Researcher: A lysine stands out on one helix of this site, held between two acidic side chains of an antibody Fv. The target is the B5 domain of the phenylalanine-tRNA ligase beta subunit from Helicobacter hepaticus.

Target sequence: IDEITIKTTFKAINQIIGIELDKEEIATILKRLNFKLDATCDENFFMVTVPNYRHDIQSIQDVAEEVLRIYGIDNVSS

Starting Fv: VH: QVQLVQSGAEVKKPGASVKVSCKAFGYNFTIGYIHWVRQAPGQGLEWVGWIYIRAGKTNYAQKFQGRVTMTRDTSISTAYMELSRLRSDDTAVYYCARENVLEDAFDIWGQGTMVTVSS VL: DIQMTQSPSSVSASVGDRVTIACRASESIGNFLNWYQQRPGKAPQLLIYAASRLQSGVPSRFSGSGSGTDFTLTINSLQPEDFATYYCQQLDNIPATFGGGTKLEIK

Computed backbone of the complex, before any changes:
């Protein structure tokens, strides 16, 4: 199975999750999940390459759900 | 404005431990990673490991497994690296560095901490 | 682990010269290649990330190129402050690995 790449913005992810997360936090979460991010920093715009074993991630909605899930877990830890 | 400030130089005997601190200023310390990199006198750069600040999860280079511990205290925006069972070939400058997760690079480095291990 | 091989290990050059430094990865790293400058007694400073993108504040006489396994740092019209050691570094996979360094000396 070939890796898929999703083009998105940090604003779009925040709109889906209903929380205003810093772009660095979103990027950090995605990197923890082994997503590859395109390092072009010209805009608040980025490409996300999904690991090929994550067949459940096909859209920006799926990406945003993963961001929200990990954010919740990380903020409950102490 | 954004900076990392490390603790001062240390002189240790073989078999001892050292704990180096790295205090962050000017950014949200809880987001992202701090890496540790060392440089023996006259030598190149060698990665020691990273710590993911929010959860405290770590990843160490194989040669340091079992001897290095990285921790952080988010209340004072400080990361720590402790290296135990020191030997003379651990003599080096130890740097902390912030990973800029958007650039995939170390964009801010501490000034370095010289650790000298001698009998 | 991904090995990074830099060449040359040192180069002598004059102010105003053009200098090229090569870096080769033992396997493809895409564009996840960074260049750092280290002046004597100082911490490294980021010059270039993503193979070719200049860090904020870096003069345009620095440029990077390459992808995959072969990368180049070029310094056009050397200035006195450019005499330093340069390191390439991959961050495609852990552990992060650095090239052996290239010392740029004044002729």
């Amino acid at each position: 199975i070939d890796e898929i790449t999703i083009k998105t913005t940090f604003k779009a992810i925040n709109q889906i999750i209903g929380i205003e997360l810093d772009k660095e936090e979103i990027a950090t979460i995605l990197k923890r999940l082994n997503f590859k991010l395109d390092a072009t920093c010209d805009e608040n715009f980025f490409m996300v390459t999904v690991p090929n074993y994550r067949h459940d991630i096909q859209s920006i909605q799926d990406v945003a759900e993963e961001v929200l899930r990990i954010y919740g877990i990380d903020n409950v830890s102490s | 404005q954004v900076q990392l400030v490390q603790s001062g130089a240390e002189v240790k005997k073989p078999g001892a431990s050292v704990k180096v601190s790295c205090k962050a200023f000017g950014y949200n310390f809880t987001i992202g990673y701090i890496h540790w990199v060392r440089q023996a006198p006259g030598q190149g750069l060698e990665w020691v490991g990273w710590i993911y600040i929010r959860a405290g999860k770590t990843n160490y280079a194989q040669k340091f497994q079992g001897r290095v511990t990285m921790t952080r205290d988010t209340s004072i925006s400080t990361a720590y690296m402790e290296l135990s069972r020191l030997r003379s070939d651990d003599t080096a400058v130890y740097y902390c560095a912030r990973e800029n997760v958007l650039e995939d690079a170390f964009d801010i480095w501490g000034q370095g901490t010289m650790v000298t291990v001698s009998s | 682990d991904i090995q990074m091989t830099q060449s040359p290990s040192s180069v002598s050059a004059s102010v105003g010269d053009r200098v090229t430094i090569a870096c080769r990865a033992s396997e493809s790293i895409g564009n996840f290649l960074n260049w750092y400058q280290q002046r004597p007694g100082k911490a490294p400073q980021l010059l270039i990330y993503a193979a070719s993108r200049l860090q904020s504040g870096v003069p345009s006489r620095f440029s990077g190129s390459g992808s995959g396994t072969d990368f180049t740092l070029t310094i056009n019209s050397l200035q006195p402050e450019d005499f330093a050691t340069y390191y390439c570094q991959q961050l495609d996979n852990i552990p992060a690995t650095f090239g052996g360094g290239t010392k740029l000396e004044i002729k």

Modeller: That lysine is K31, paired with H:E99 and H:D104. H: and L: mark the binder's heavy and light chains, target residues have no prefix, and numbering is sequential along each chain. All structures and outcomes here come from computation, not experiment.

Researcher: In CDR-H3, H:L102 rests against K23 and E24, while framework residue L:Y49 grazes A39. How would a version with H:L102V+L:Y49V compare?

Modeller: Its predicted affinity is lower than the start's. No reliable pose emerges; valine may be too short to reach the helix, but either replacement could be responsible.

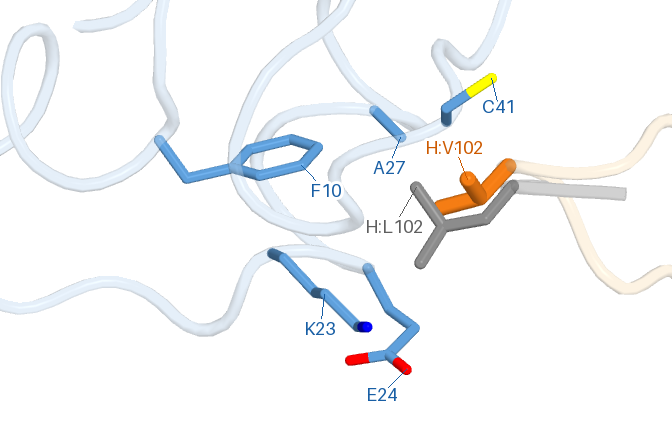
H:L102V near K23 and E24, with the old side chain gray, the new one orange and target residues blue. These views use one predicted model apiece and draw its polar contacts as dashes; the text counts only contacts that most of the models share.

Researcher: What happens with H:L102G+L:R53N? The CDR-L2 arginine only brushes A39 and T40.

Modeller: Predicted binding weakens. The pose is uncertain, though glycine removes the leucine's packing surface and may loosen the loop.

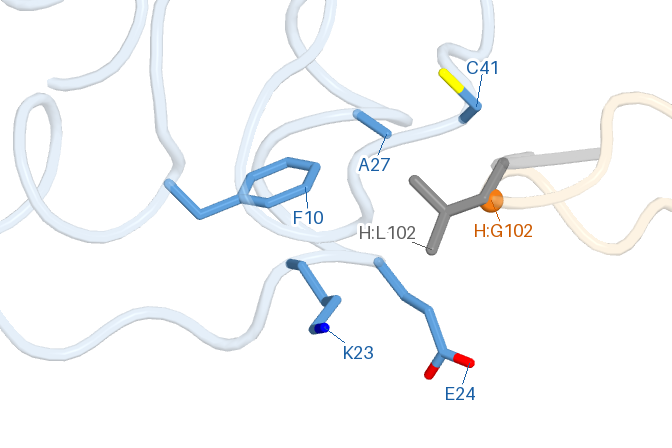
H:L102G beside F10, K23 and E24.

Researcher: Rate H:Y52R for affinity. This CDR-H2 tyrosine lies against T28, R32 and D74, hydrogen bonding to D74.

Modeller: Negative, by prediction, so the start remains the current lead. There is no dependable structure, but an arginine facing R32 could be repelled.

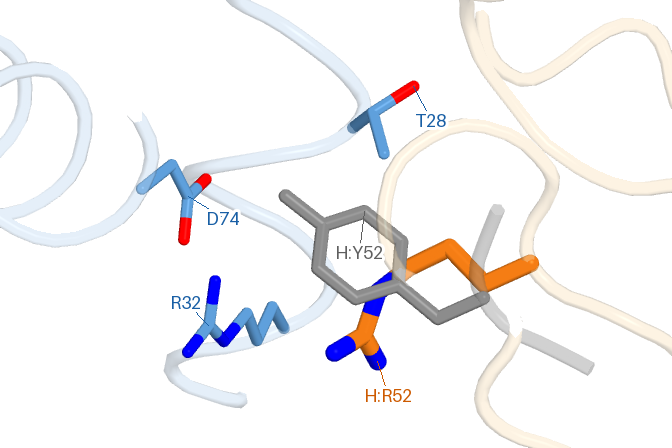
H:Y52R with T28, R32 and D74.

Researcher: Imagine only H:Y33F, in CDR-H1, where the tyrosine touches T28. How does affinity compare?

Modeller: It is predicted to be higher, and this becomes the current lead. Phenylalanine keeps T28 and adds R32, while H:I31 loses touch with D22. Without its hydroxyl, the ring probably settles against the helix more easily.

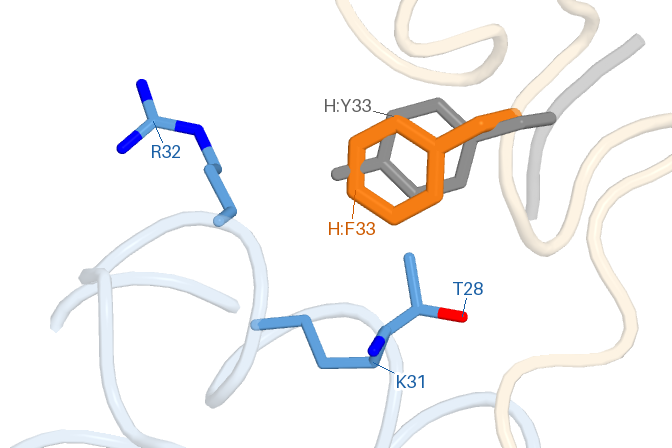
H:Y33F among T28, K31 and R32.

Researcher: From there, what happens with H:I31S+H:K57L? The CDR-H1 isoleucine sits against E24 and E25, and the CDR-H2 lysine skims R32.

Modeller: Binding is expected to weaken. With no trustworthy pose, I can only suggest that serine covers less of the glutamates' carbon chains.

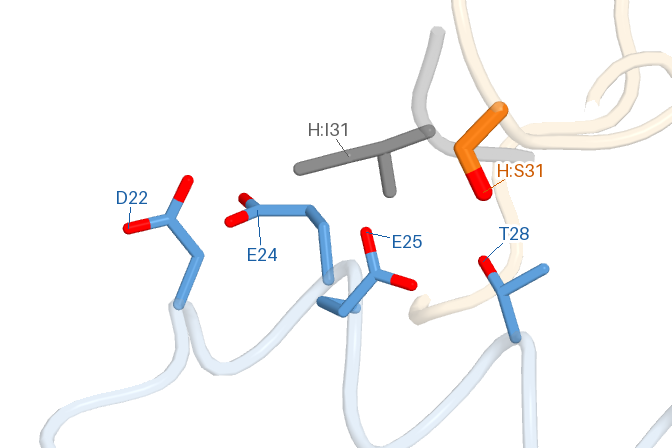
H:I31S near D22, E24 and E25.

Researcher: How do you rate H:I31A+H:D104R? That CDR-H3 aspartate forms a salt bridge with K31.

Modeller: Strongly negative in the prediction. The geometry is unresolved, but arginine would bring like charge toward K31, while alanine offers less packing than isoleucine.

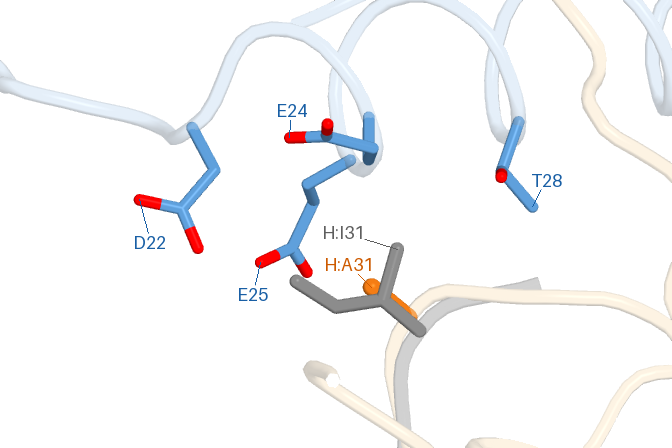
H:I31A beside E24, E25 and T28.

Researcher: Suppose the current lead takes H:I31S+H:Y52R, changing the contacts at E24 and E25 and those around R32. How does it compare?

Modeller: Predicted affinity is far lower, with no credible pose. Lost packing and repulsion from R32 may compound each other.

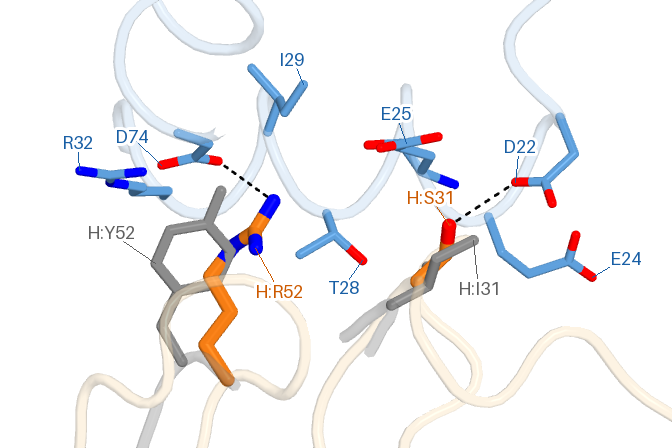
H:Y52R+H:I31S with E24, E25, R32 and D74.

Researcher: What if we go with H:R54Y? This CDR-H2 arginine forms a salt bridge with E25, touches D74 and hydrogen bonds to N75.

Modeller: Modelled binding gets much weaker. The new contacts are unknown, but a neutral ring cannot replace the charge pairing with E25, which is the likely cost.

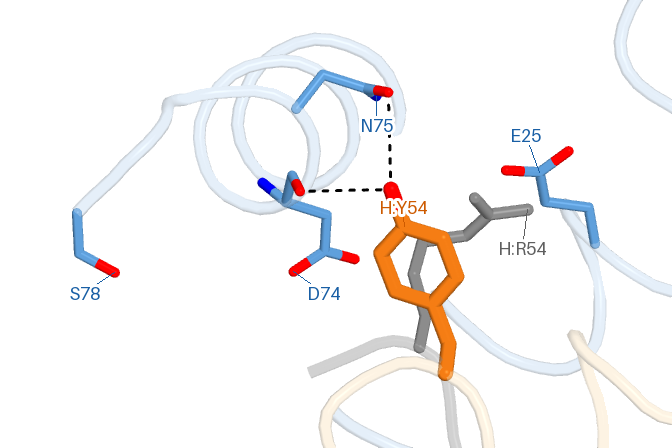
H:R54Y near E25, D74 and N75.

Researcher: Rate H:I31Y+H:D104H, replacing the isoleucine over E24 and E25 and the aspartate paired with K31.

Modeller: Strongly negative, the prediction says, and the complex is poorly defined. Either ring might crowd its site, and this step cannot separate them.

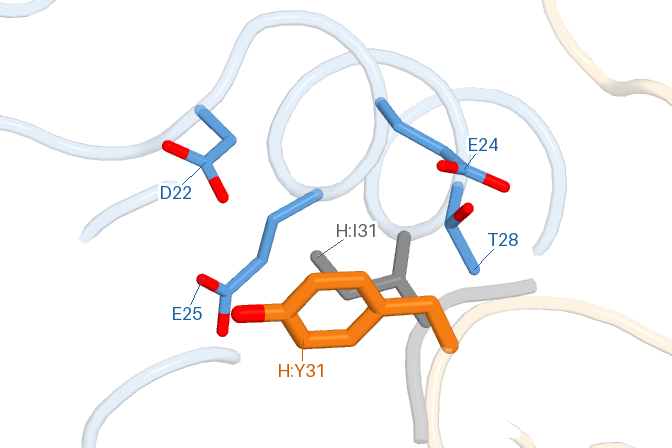
H:I31Y alongside D22, E24 and E25.

Researcher: Imagine H:L102F+L:D92Q. The leucine meets K23 and E24, and the CDR-L3 aspartate forms a salt bridge with K36. Where does affinity land?

Modeller: Far below the current lead's, as computed. Without a firm pose, both an oversized ring and the lost attraction to K36 remain plausible causes.

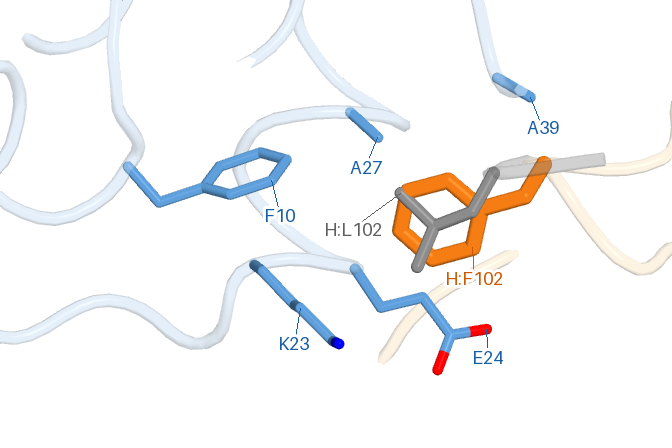
H:L102F near F10, K23 and E24.

Researcher: What happens with H:Y52D+H:K57I? The tyrosine spans T28, R32 and D74, while the lysine hardly reaches R32.

Modeller: Predicted binding improves, and both replacements join H:Y33F in the current lead. H:D52 forms a salt bridge with R32, and H:I57 and H:A55 close against that arginine. L:N31 gains a hydrogen bond to D38, and L:F32 meets L37. In exchange, H:F33 leaves R32 and H:R54 loses its hydrogen bond to N75.

Arginine has a charged tip on a hydrocarbon stem, so an acid with nonpolar neighbours probably suits it. Neither replacement can take the credit alone.

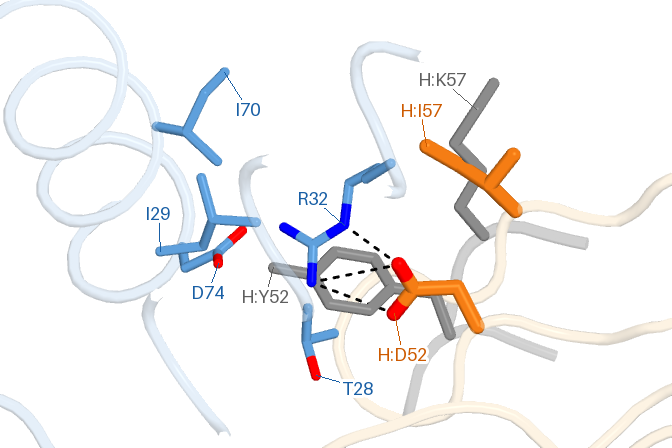
H:Y52D+H:K57I around T28, R32 and D74.

Researcher: Rate H:R54Y on this background, where the arginine still pairs with E25 and touches D74.

Modeller: Negative for predicted affinity. Tyrosine lies against D74 and hydrogen bonds to its backbone, but the E25 salt bridge goes, as does the contact between H:L102 and E24. The new bond apparently cannot repay those losses.

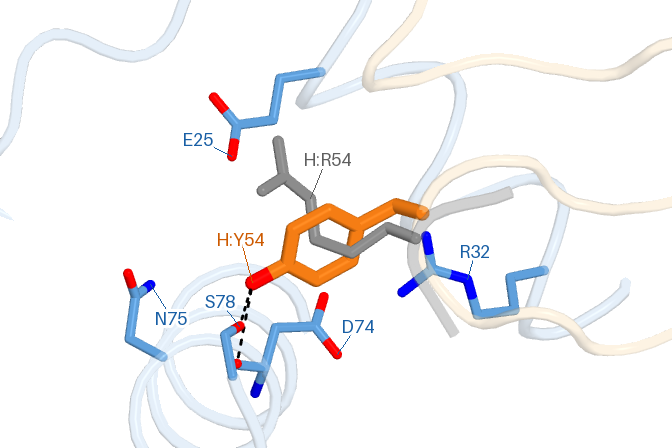
H:R54Y with E25, R32 and D74.

Researcher: How would H:I31S alone compare, given the isoleucine's contact with E24 and E25?

Modeller: Affinity is expected to be lower. Serine only just reaches E25. This step isolates the replacement and suggests that nonpolar bulk is useful here, even against acidic residues.

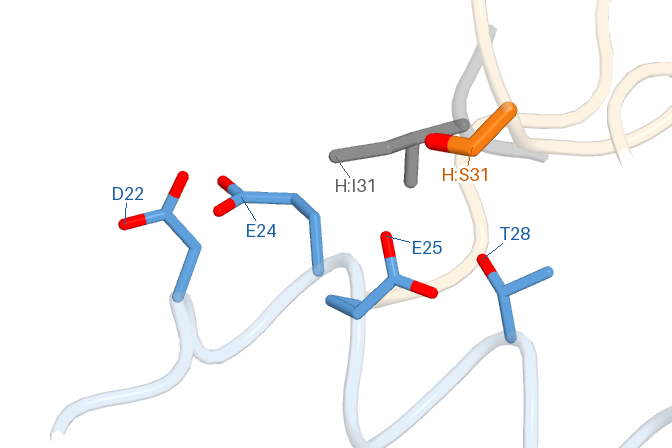
H:I31S facing E24, E25 and T28.

Researcher: And what does H:R54D do, at the arginine between E25 and D74?

Modeller: It weakens computed binding. Aspartate finds a salt bridge with R32, but gives up E25 and sits near the like charge of D74. The light chain's contacts with L37 and D38 also go. These acidic neighbours seem to prefer a positive partner.

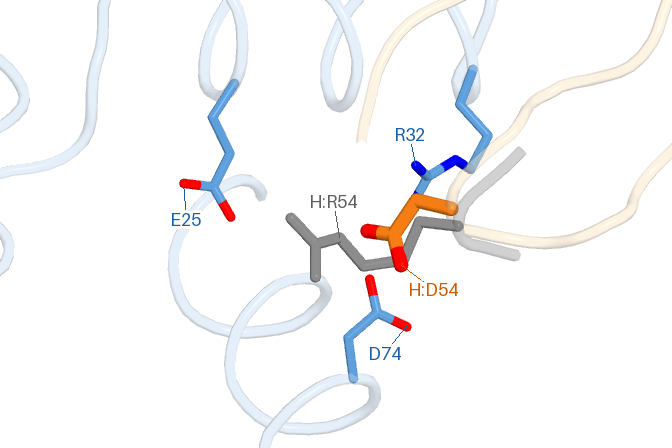
H:R54D among E25, R32 and D74.

Researcher: Rate H:F33W+H:R54F. The phenylalanine now rests on T28 and K31, and the arginine pairs with E25.

Modeller: Strongly negative, as modelled. Tryptophan touches T28, K31 and R32, H:F54 keeps only D74, and L:D92 gains a backbone hydrogen bond with K36. However, H:D52, H:A55 and H:I57 all lose their packing against R32. The larger ring may disturb that cluster, adding to the loss of the E25 salt bridge.

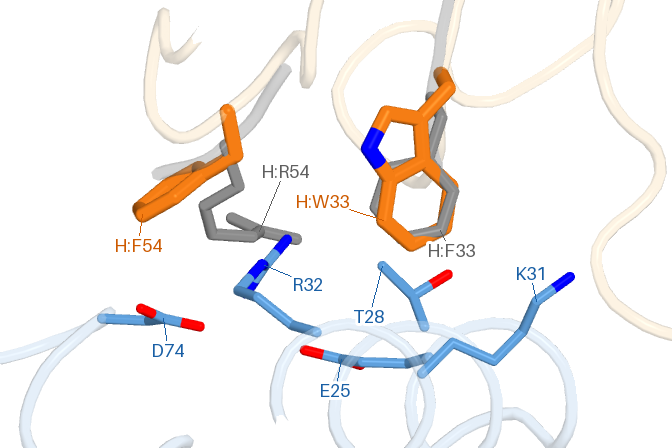
H:F33W+H:R54F with E25, T28, K31, R32 and D74.

Researcher: Imagine just H:F33Y, returning the hydroxyl to the ring over T28 and K31. How does that compare?

Modeller: Predicted affinity is lower. Tyrosine keeps T28 and hydrogen bonds to the backbone of T28 and R32, but no longer lies against K31, and L:F32 loses L37. Burying the hydroxyl may cost more than those bonds return.

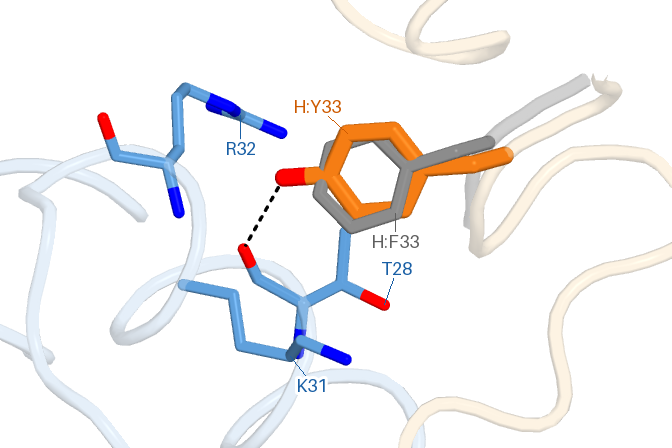
H:F33Y beside T28, K31 and R32.

Researcher: What happens if we go with H:D104N, at the aspartate that pairs with K31?

Modeller: Binding is predicted to improve, making this the current lead. Asparagine hydrogen bonds to K31 and the backbone of L37, while H:E99 keeps its salt bridge with K31. Unlike a carboxylate, the amide can donate a hydrogen bond, which probably helps. The earlier arginine and histidine variants may therefore have suffered from size, charge or their accompanying replacements more than from losing the acid.

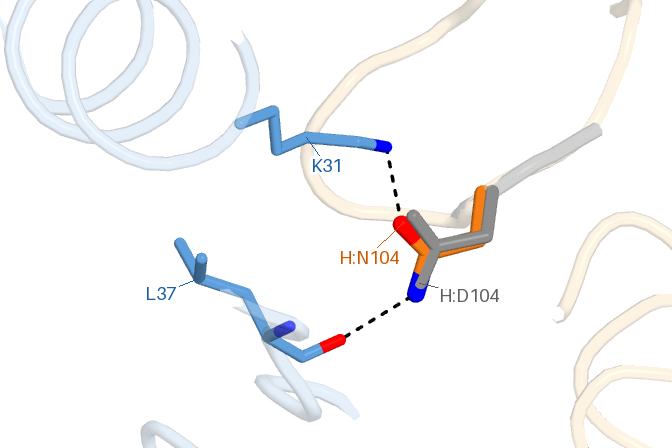
H:D104N next to K31 and L37.

Researcher: Which variant ranks highest overall?

Modeller: The one carrying H:Y33F+H:Y52D+H:K57I+H:D104N. Its predicted binding is far better than the start's, and its interface is modelled with confidence.

Its sequence: VH: QVQLVQSGAEVKKPGASVKVSCKAFGYNFTIGFIHWVRQAPGQGLEWVGWIDIRAGITNYAQKFQGRVTMTRDTSISTAYMELSRLRSDDTAVYYCARENVLENAFDIWGQGTMVTVSS VL: DIQMTQSPSSVSASVGDRVTIACRASESIGNFLNWYQQRPGKAPQLLIYAASRLQSGVPSRFSGSGSGTDFTLTINSLQPEDFATYYCQQLDNIPATFGGGTKLEIK

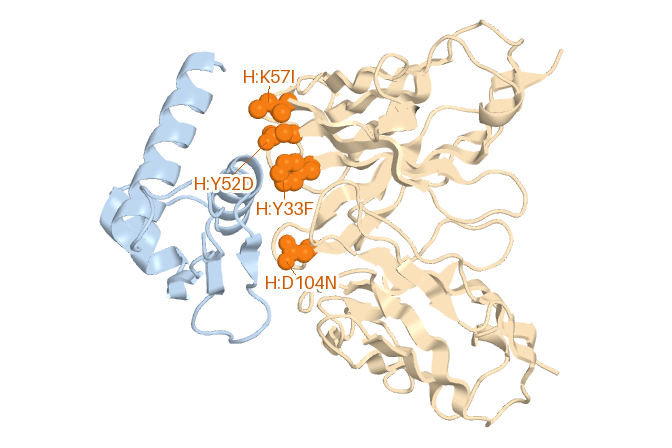
The whole complex, with the target pale blue, the binder pale orange and side chains that differ from the start as orange spheres.

Researcher: So what does this target want from a binder?

Modeller: The predictions favor partners for the helix's charges, with nonpolar packing around them. For R32, that means aspartate at H:52 beside H:A55 and H:I57. K31 is best served by acidic H:E99 and a neutral amide at H:104, and E25 by arginine at H:54. Phenylalanine at H:33 covers T28 and K31, while aliphatic H:I31, H:V101 and H:L102 surround E24.

The light chain holds the neighbouring strand and loop, with L:D92 at K36, L:F32 at L37, L:N31 at D38, and L:Y49, L:A50 and L:R53 at T40. No step isolates any of those positions, or H:L102, so their preferences are less certain.

The predictions argue against arginine at H:52, an acid or aromatic ring at H:54, serine at H:31 and a hydroxyl on the H:33 ring. More tentatively, they disfavor tryptophan at H:33, bulky or basic residues at H:104 and resizing H:L102.